# Substitutions in a nanobody against a Bacillota DUF3786 domain-containing protein

Target sequence: MVSLKTNLEAIEAMLYFWDATKDKEKVNEQFLNNLAELPVMKLVYDDEFTAESVRRILSGITNREPIRPANRKEGRFFNNNLWMLEDLSLTAEMAQPIKKLNLDALANELSQEFSQERKITVYFAPLHLEEVYVKPDALIINFFRLQPDFAGGVNVAGQPLLDYLTARLREMLG

Starting nanobody, numbered sequentially along the chain: QVQLVESGGGLVQVGGSLRLSCVVSGSIDDLDLIGWYRQAPGKRREMVADIIGDEFIDYAGSVKGRFTISRDNAKKTSYLQMNNVKPEDTGVYYCRLHLLRSYWGQGTQVTVSS

The two are predicted to dock like this:
């Protein structure tokens, strides 16, 4: 039986951050530290993108301080965050479909195709260059790669979100 | 005060080429975080290409292999070389510079005709 669930903790934190930063409200250090230490973020950190990268860049953005990214991943993360702040209506259109995402039908379909006992969490996270990370029991989608369509949904890499997720999950199970 | 002015837009035939320029004026040190965005009628503005620092360049999937972004820090100018253009490349092209905030140009129209 394949079990799927969605985890949006990082995106919920980012929506608060972008909204508070746009309104010039103070975002305290503890909030940024907690965000950088979320389980999904720890799954994707490497030598170039770390918890310190996240804390430093978001602190600079919310305090309106100059930021010099140290590398390509930090630079993309920085640019991605600034883009969200410029158009909060776009940000909301990116977020709404994943908040309503229901994976039950897909889990049933995959359970009929695969005999494995698997529990996979689908995360959305505020990433950088990479479109997706695949871990043994986690699929992590770069939130910044969501492209709103005209029907209230989102595409990733030119595919409707559910089609994209189905393909990635089949690859994980196959 | 930082100002960005795009130029080089116009009419181009499918499969043709066009080179856009973005001249940046004002008190700035370099173009570390400069990119090109575009907006087609009735659509949202989307990223086309970004330069981050000395060596990182990222492209939208729809233009990778066809478009090339570059910069000349001495001239404070970014370029977007558009090759093998397609009808879906039609739109207003904007350059964007990030410092403490985003600065945008006024845009230059690119129209791809058959």
């Amino acid at each position: 039986m394949v079990s799927l669930k969605t985890n949006l903790e990082a995106i919920e934190a980012m929506l608060y951050f972008w909204d508070a930063t746009k309104d010039k409200e103070k975002v305290n250090e503890q909030f940024l530290n907690n965000l950088a230490e979320l389980p999904v973020m720890k799954l994707v950190y490497d030598d170039e993108f770390t918890a310190e990268s996240v804390r430093r860049i978001l602190s600079g953005i919310t305090n309106r301080e100059p930021i010099r990214p140290a590398n390509r991943k930090e630079g993309r993360f920085f640019n991605n965050n600034l883009w969200m702040l410029e158009d909060l209506s776009l940000t909301a259109e990116m977020a709404q479909p994943i908040k309503k995402l229901n994976l039950d039908a897909l889990a049933n379909e995959l359970s009929q195709e695969f005999s494995q006992e698997r529990k996979i969490t689908v995360y959305f996270a505020p990433l950088h260059l990479e479109e997706v990370y695949v871990k043994p029991d986690a699929l992590i989608i770069n939130f910044f790669r969501l492209q709103p369509d005209f029907a209230g949904g989102v595409n990733v890499a030119g595919q409707p979100l559910l089609d994209y997720l189905t393909a990635r999950l089949r690859e994980m199970l196959g | 005060q930082v100002q960005l002015v795009e130029s080089g837009g116009g009419l181009v035939q499918v499969g043709g080429s066009l080179r856009l320029s973005c001249v940046v004026s004002g008190s700035i040190d370099d173009l570390d975080l400069i990119g090109w965005y575009r907006q087609a009628p009735g659509k949202r503005r989307e990223m086309v290409a970004d330069i981050i620092g000395d060596e990182f360049i990222d492209y939208a999937g729809s233009v990778k292999g066809r478009f090339t972004i570059s910069r000349d820090n001495a001239k404070k100018t970014s370029y977007l070389q558009m090759n093998n253009v397609k009808p879906e490349d039609t739109g207003v092209y904007y350059c964007r510079l990030h410092l403490l905030r985003s600065y945008w140009g006024q845009g230059t129209q690119v129209t791809v005709s058959s």

All structures and effects on binding described here were computed, not measured.

## Step 1: D to Q at position 50, I to E at position 52

With these CDR2 substitutions, predicted binding was reduced. Binder D50 had formed a salt bridge with target R76, while I52 lay against target G75 and R76. The variant could not be placed reliably, so the loss of these contacts was only a possible cause. The starting design remained the template.

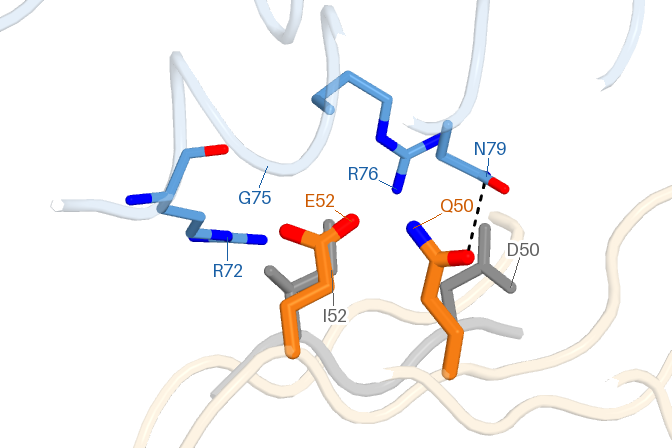
D to Q at position 50 and I to E at position 52, with old side chains gray, new ones orange and target R72, G75, R76 and N79 blue. Dashes in these pictures mark polar contacts in a single prediction; the discussion ignores those that don't recur across predictions.

## Step 2: L to V at position 33, L to M at position 100

This pair left predicted binding essentially unchanged and was not kept. In CDR1, the shorter valine only grazed target F78, where leucine had rested. In CDR3, methionine extended the contact with target P66 to R64 and E65, and binder H98 gained a hydrogen bond to target N79. Gains and losses may have cancelled.

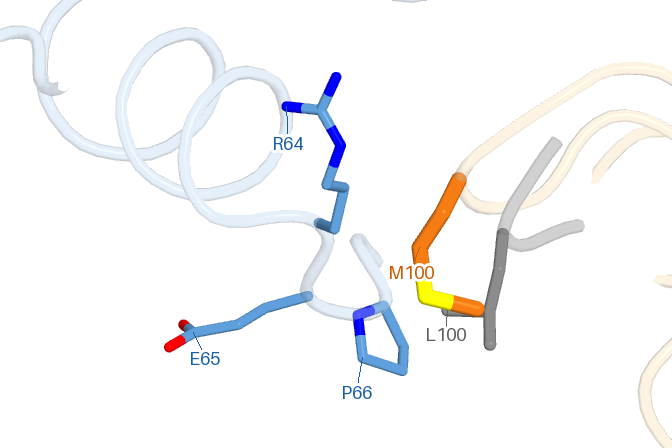
L to M at position 100, with target R64, E65 and P66.

## Step 3: I to L at position 57, L to T at position 100

The variant was expected to be a stronger binder and became the template. In CDR2, L57 brushed target R72, whereas isoleucine had made no steady contact. T100 met target P66 as leucine had. A small polar residue may suit the charged neighbours of that proline, but neither substitution was tested alone.

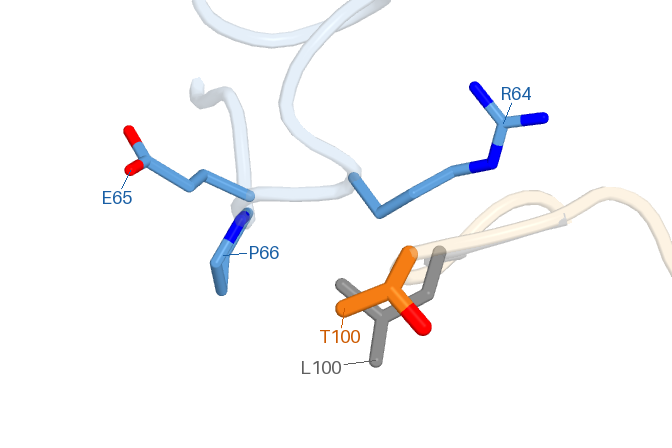
L to T at position 100, with target R64, E65 and P66.

## Step 4: D to M at position 54

Methionine here made no appreciable difference to predicted binding. The CDR2 aspartate had lacked a steady partner, and its replacement only skimmed target A70, suggesting a peripheral site. Although binder R96 gained contact with target W83, and binder H98 with target N79, the template stood.

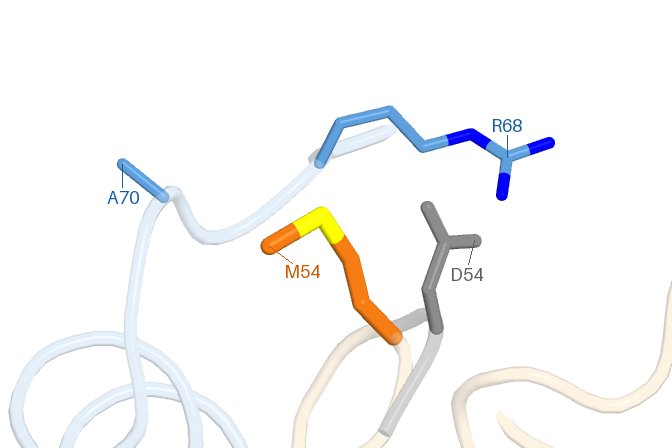
D to M at position 54, with target R68 and A70.

## Step 5: D to N at position 32, F to N at position 56

Predicted binding was about the same with both asparagines, and neither was retained. Binder position 32 exchanged its salt bridge with target R68 for a faint contact. Binder N56 kept the phenylalanine's contact with target R72 but not N71. Neither the charge nor the ring appeared essential.

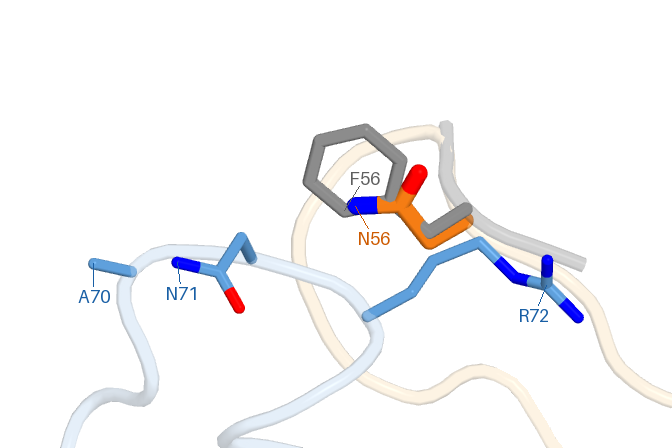
F to N at position 56, with target A70, N71 and R72.

## Step 6: F to Y at position 56, T to Y at position 100

The tyrosines together were expected to hurt and were set aside. Binder F56 had rested on target N71 and R72, and binder T100 on target P66. No dependable model of the new complex emerged, so contacts could not explain the decline.

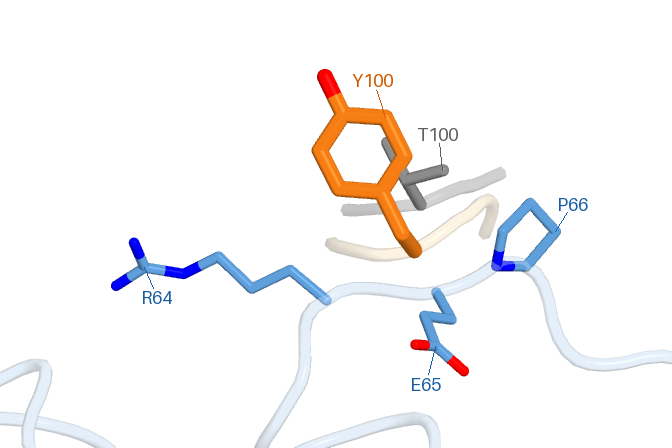
T to Y at position 100, with target R64, E65 and P66.

## Step 7: D to N at position 58

Predicted binding was effectively unchanged by this CDR2 substitution, and the template stayed. The neutral amide still lay against target R76 but lost the salt bridge. Either that charge mattered little, or new contacts compensated, including a hydrogen bond from binder Y37 to target N79.

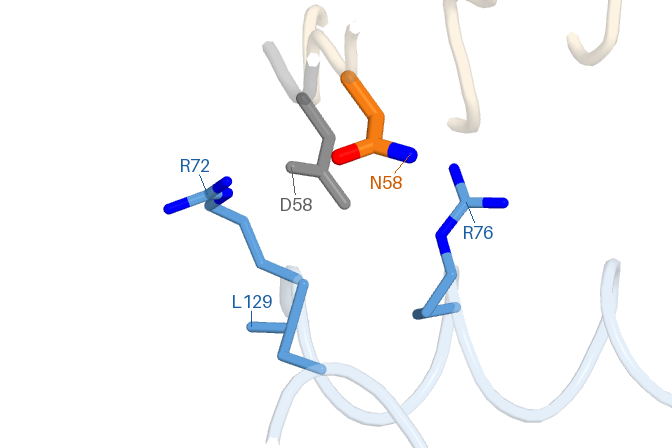
D to N at position 58, with target R72, R76 and L129.

## Step 8: H to N at position 98

Asparagine at this CDR3 position greatly improved predicted binding and was carried forward. Histidine had leaned on target F78 and L82; asparagine kept the L82 contact and hydrogen bonded to target N79. Binder R96 also gained a hydrogen bond to the backbone of N79, and binder T100 reached target E65.

A compact amide can both donate and accept hydrogen bonds, and it probably let the loop fit more closely around target N79. This apparently outweighed losing the salt bridge from binder R44 to target D87 and the packing of binder W104 against target W83.

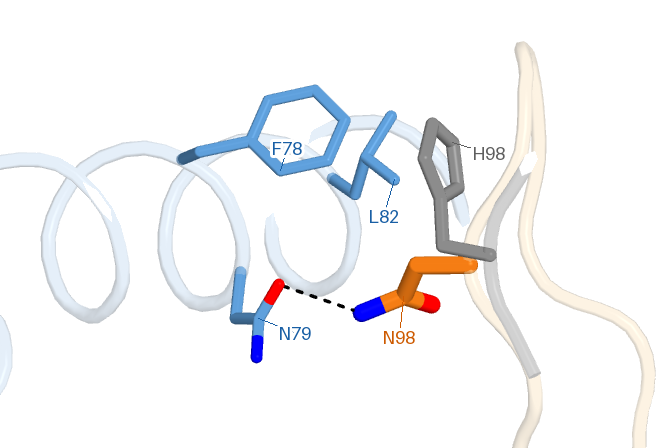
H to N at position 98, with target F78, N79 and L82.

## Step 9: L to P at position 99

The proline variant was expected to be a much weaker binder and was discarded. Leucine had lightly touched target F78 and L82, and proline was similarly loose against I67 and F78. However, the nanobody shifted, and backbone hydrogen bonds linking binder R96 to target N79 and binder S102 to target E86 disappeared. Proline's restricted backbone may have disturbed CDR3 in this sequence, though it need not do so in every background.

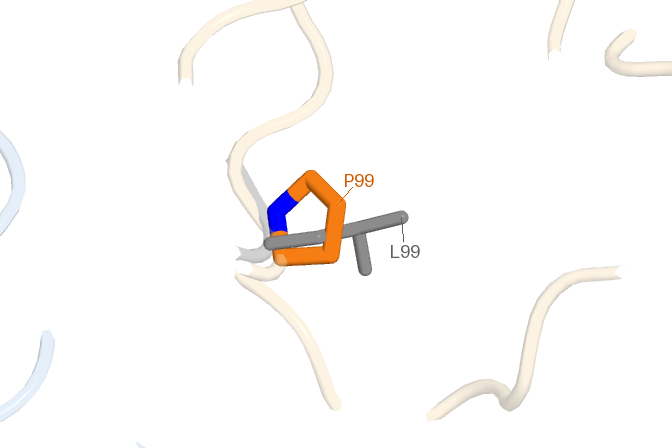
L to P at position 99, with the old binder superimposed on the new pose.

## Step 10: F to N at position 56

On its own, this substitution was predicted to be neutral for binding and was not adopted. Asparagine gave up target N71 but stayed against R72, again suggesting that the aromatic ring was dispensable.

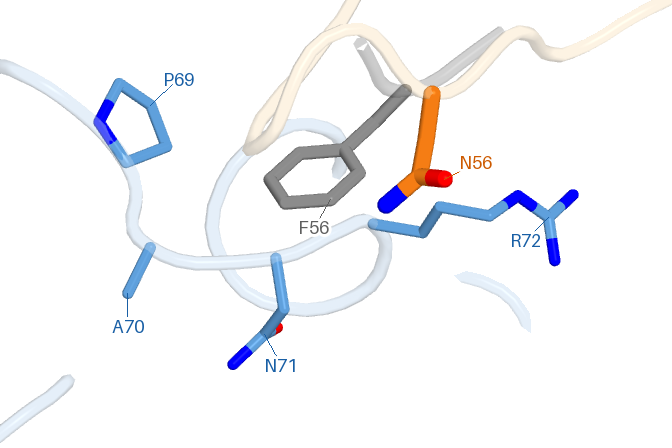
F to N at position 56, with target P69, A70, N71 and R72.

## Step 11: D to L at position 32

Leucine in this CDR1 position was expected neither to help nor to hurt. It settled against target R68, which the aspartate scarcely reached in this template. The added packing seemed to count for little, and D32 was retained.

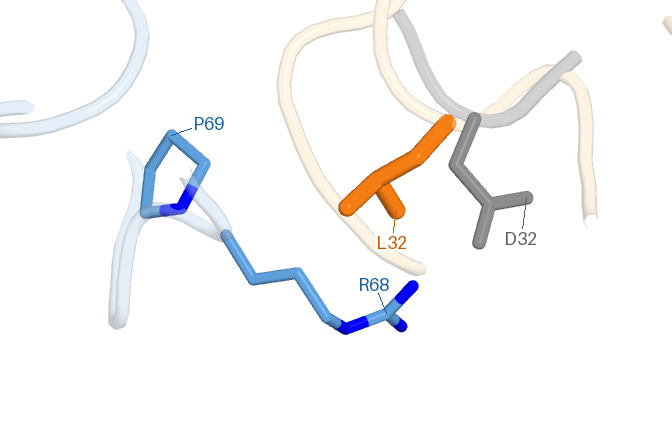
D to L at position 32, with target R68 and P69.

## Step 12: F to N at position 56, L to P at position 99

Combined, these substitutions left predicted binding about unchanged, and the template was kept. Binder N56 held target R72, binder P99 grazed target P66, I67 and F78, and binder D30 lost its salt bridge to target R68. Unlike in step 9, the CDR3 hydrogen bonds survived, which may explain why proline was tolerated. The contacts did not reveal how a CDR2 substitution made that possible.

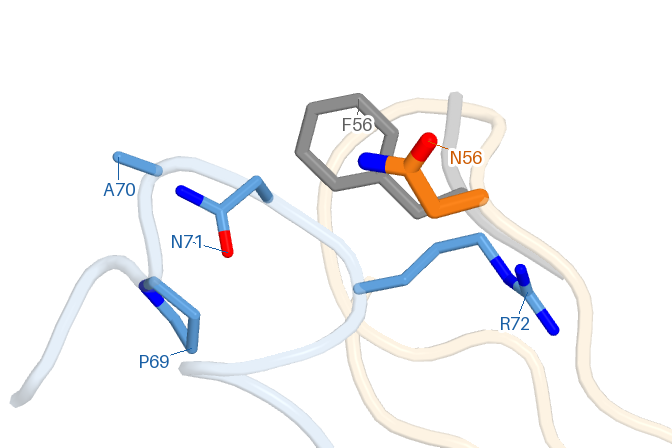
F to N at position 56, beside target P69, A70, N71 and R72.

## Step 13: R to L at position 96

Predicted binding fell sharply with leucine here, so arginine stayed. Its long polar side chain had donated a hydrogen bond to the backbone of target N79. Leucine, unable to do so, found no steady partner. Binder S102 also lost its backbone hydrogen bond with target E86, suggesting that R96 helped to hold CDR3 in place.

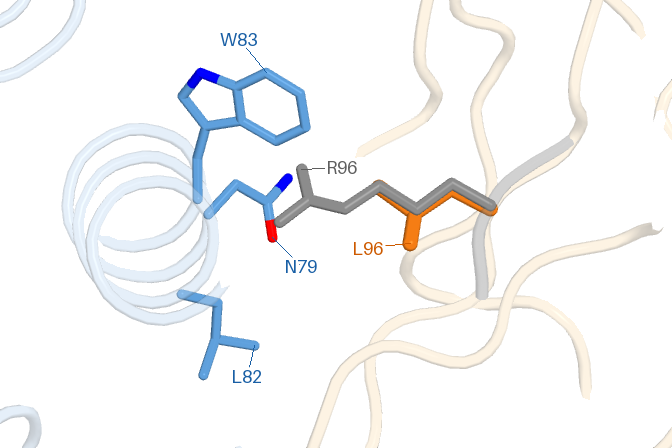
R to L at position 96, with target N79, L82 and W83.

## Step 14: T to I at position 100, S to L at position 102

This pair was expected to hurt considerably and was dropped. Binder I100 kept target R64 and P66 but lost E65. Binder L102 pressed against target L82 and E86 without the serine's hydrogen bonds to E86, and binder R96 lost its bond to target N79. Hydrophobic packing seemed a poor replacement for polar contacts beside these glutamates, although the two effects could not be separated.

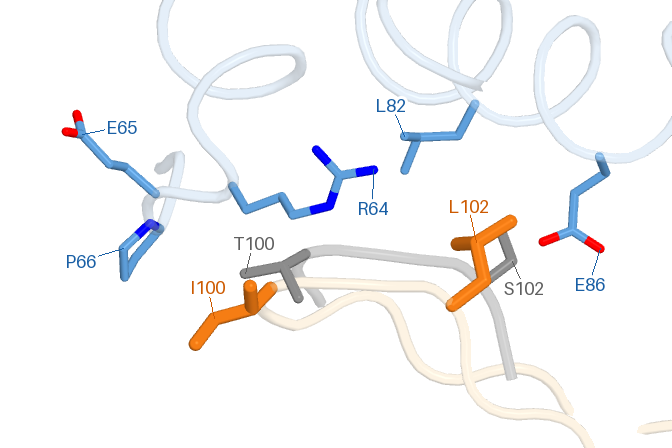
T to I at position 100 and S to L at position 102, with target R64, E65, P66, L82 and E86.

## Step 15: I to T at position 52, R to S at position 96

A far weaker binder was predicted, leaving the template in place. Binder T52 retained target R72 but lost G75, and serine was presumably too short to reach the backbone of target N79. CDR1 also lost contacts with target R68, P69 and F78. Step 13 suggested that removing the arginine could suffice, though threonine may have contributed.

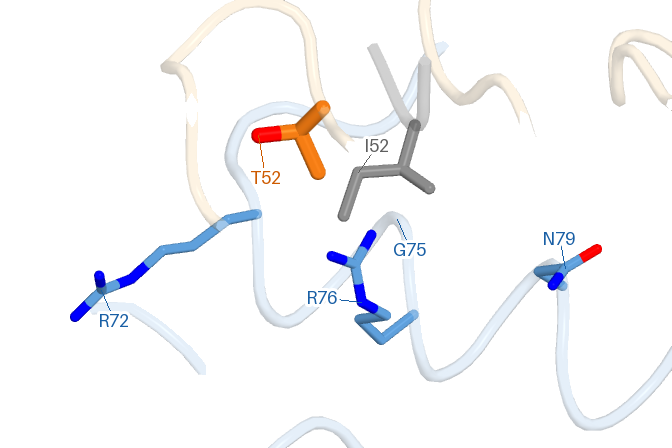
I to T at position 52, with target R72, G75, R76 and N79.

## Step 16: F to N at position 56, D to I at position 58

Predicted binding was improved, and this variant became the template. Binder D58 had formed salt bridges with target R72 and R76; isoleucine instead packed against both and reached target L129. Binder N56 preserved contact with target N71 and R72, while framework residues M47 and W104 gained target R76 and W83, respectively.

Because N56 alone had been neutral in step 10, the gain probably depended on I58, alone or in partnership. Arginine has a hydrocarbon stem beneath its charged tip, which can offer a surface to a branched hydrophobic side chain.

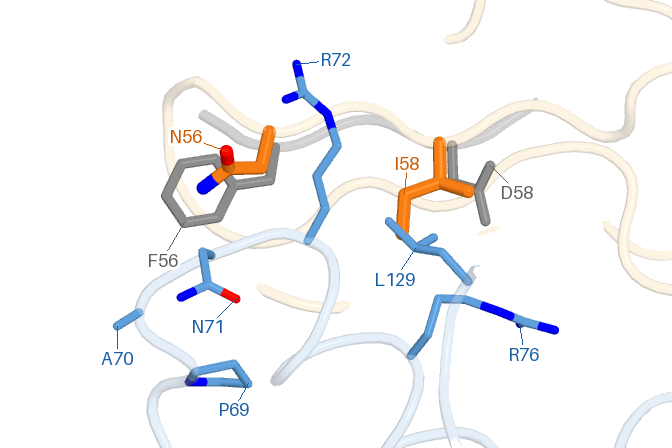
F to N at position 56 and D to I at position 58, with target N71, R72, R76 and L129.

## Step 17: R to H at position 96, T to Q at position 100

These substitutions greatly reduced predicted binding and were rejected. Binder R96 had bonded to the backbone of target N79, and binder T100 had fitted against target R64, E65 and P66. The variant's placement was too uncertain to interpret, although the outcome matched the other replacements of R96.

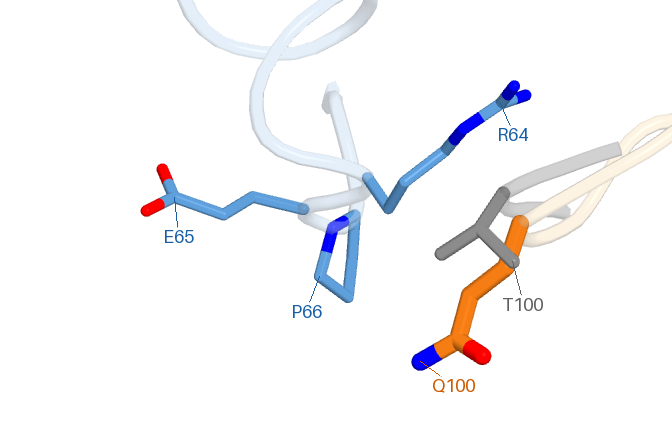
T to Q at position 100, with the variant overlaid on the earlier pose beside target R64, E65 and P66.

## Step 18: N to Q at position 56, I to Y at position 58

With these larger side chains, the design was expected to bind much more weakly and was not kept. Binder Q56 lost target N71 and hardly reached R72, while binder Y58 kept only target R76. The backbone hydrogen bond between binder S102 and target E86 also vanished. The extra bulk may have spoiled the fit of CDR2, but neither substitution was isolated.

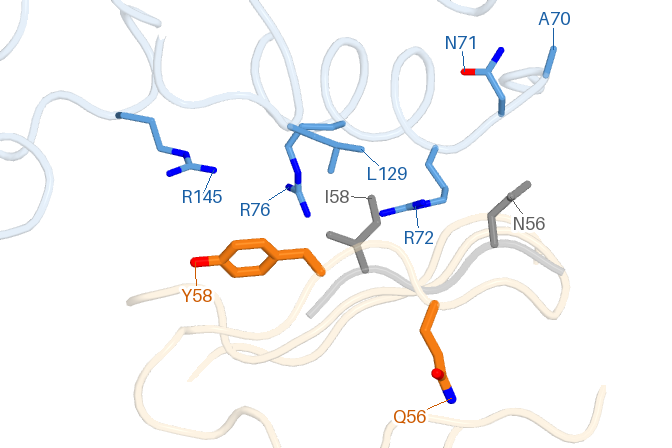
N to Q at position 56 and I to Y at position 58, with target N71, R72, R76 and L129.

## The final design and what the target favored

The best design came from step 16 and was expected to be a far stronger binder than the start, with a confidently modelled interface. It carried N56, L57, I58, N98 and T100.

Final sequence: QVQLVESGGGLVQVGGSLRLSCVVSGSIDDLDLIGWYRQAPGKRREMVADIIGDENLIYAGSVKGRFTISRDNAKKTSYLQMNNVKPEDTGVYYCRLNLTRSYWGQGTQVTVSS

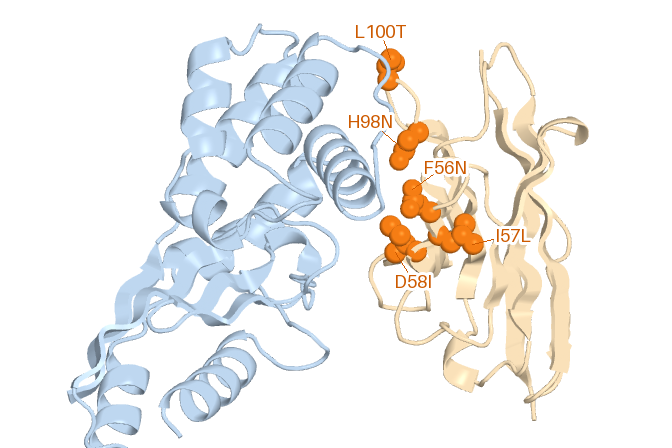
The final complex, with the target pale blue, the binder pale orange and side chains that differ from the start as orange spheres.

The predictions favored a polar CDR3: a long arginine at 96 reaching the backbone of target N79, a compact asparagine at 98 bonding to the same residue and, on evidence from paired substitutions, small hydroxyl side chains at 100 and 102 facing target R64 to P66 and E86. In CDR2, they favored a branched hydrophobic residue at 58 against target R72, R76 and L129, with binder D50 retained to pair with R76 and binder I52 to cover target G75. Framework Y37, R45 and W104 surrounded target W83 but were never varied. Binder positions 32, 54 and 56 tolerated some change.

The models argued against replacing R96, making 100 and 102 both hydrophobic, or enlarging 56 together with 58 or 100. Proline at 99 was a risk whose predicted cost depended on the rest of the sequence.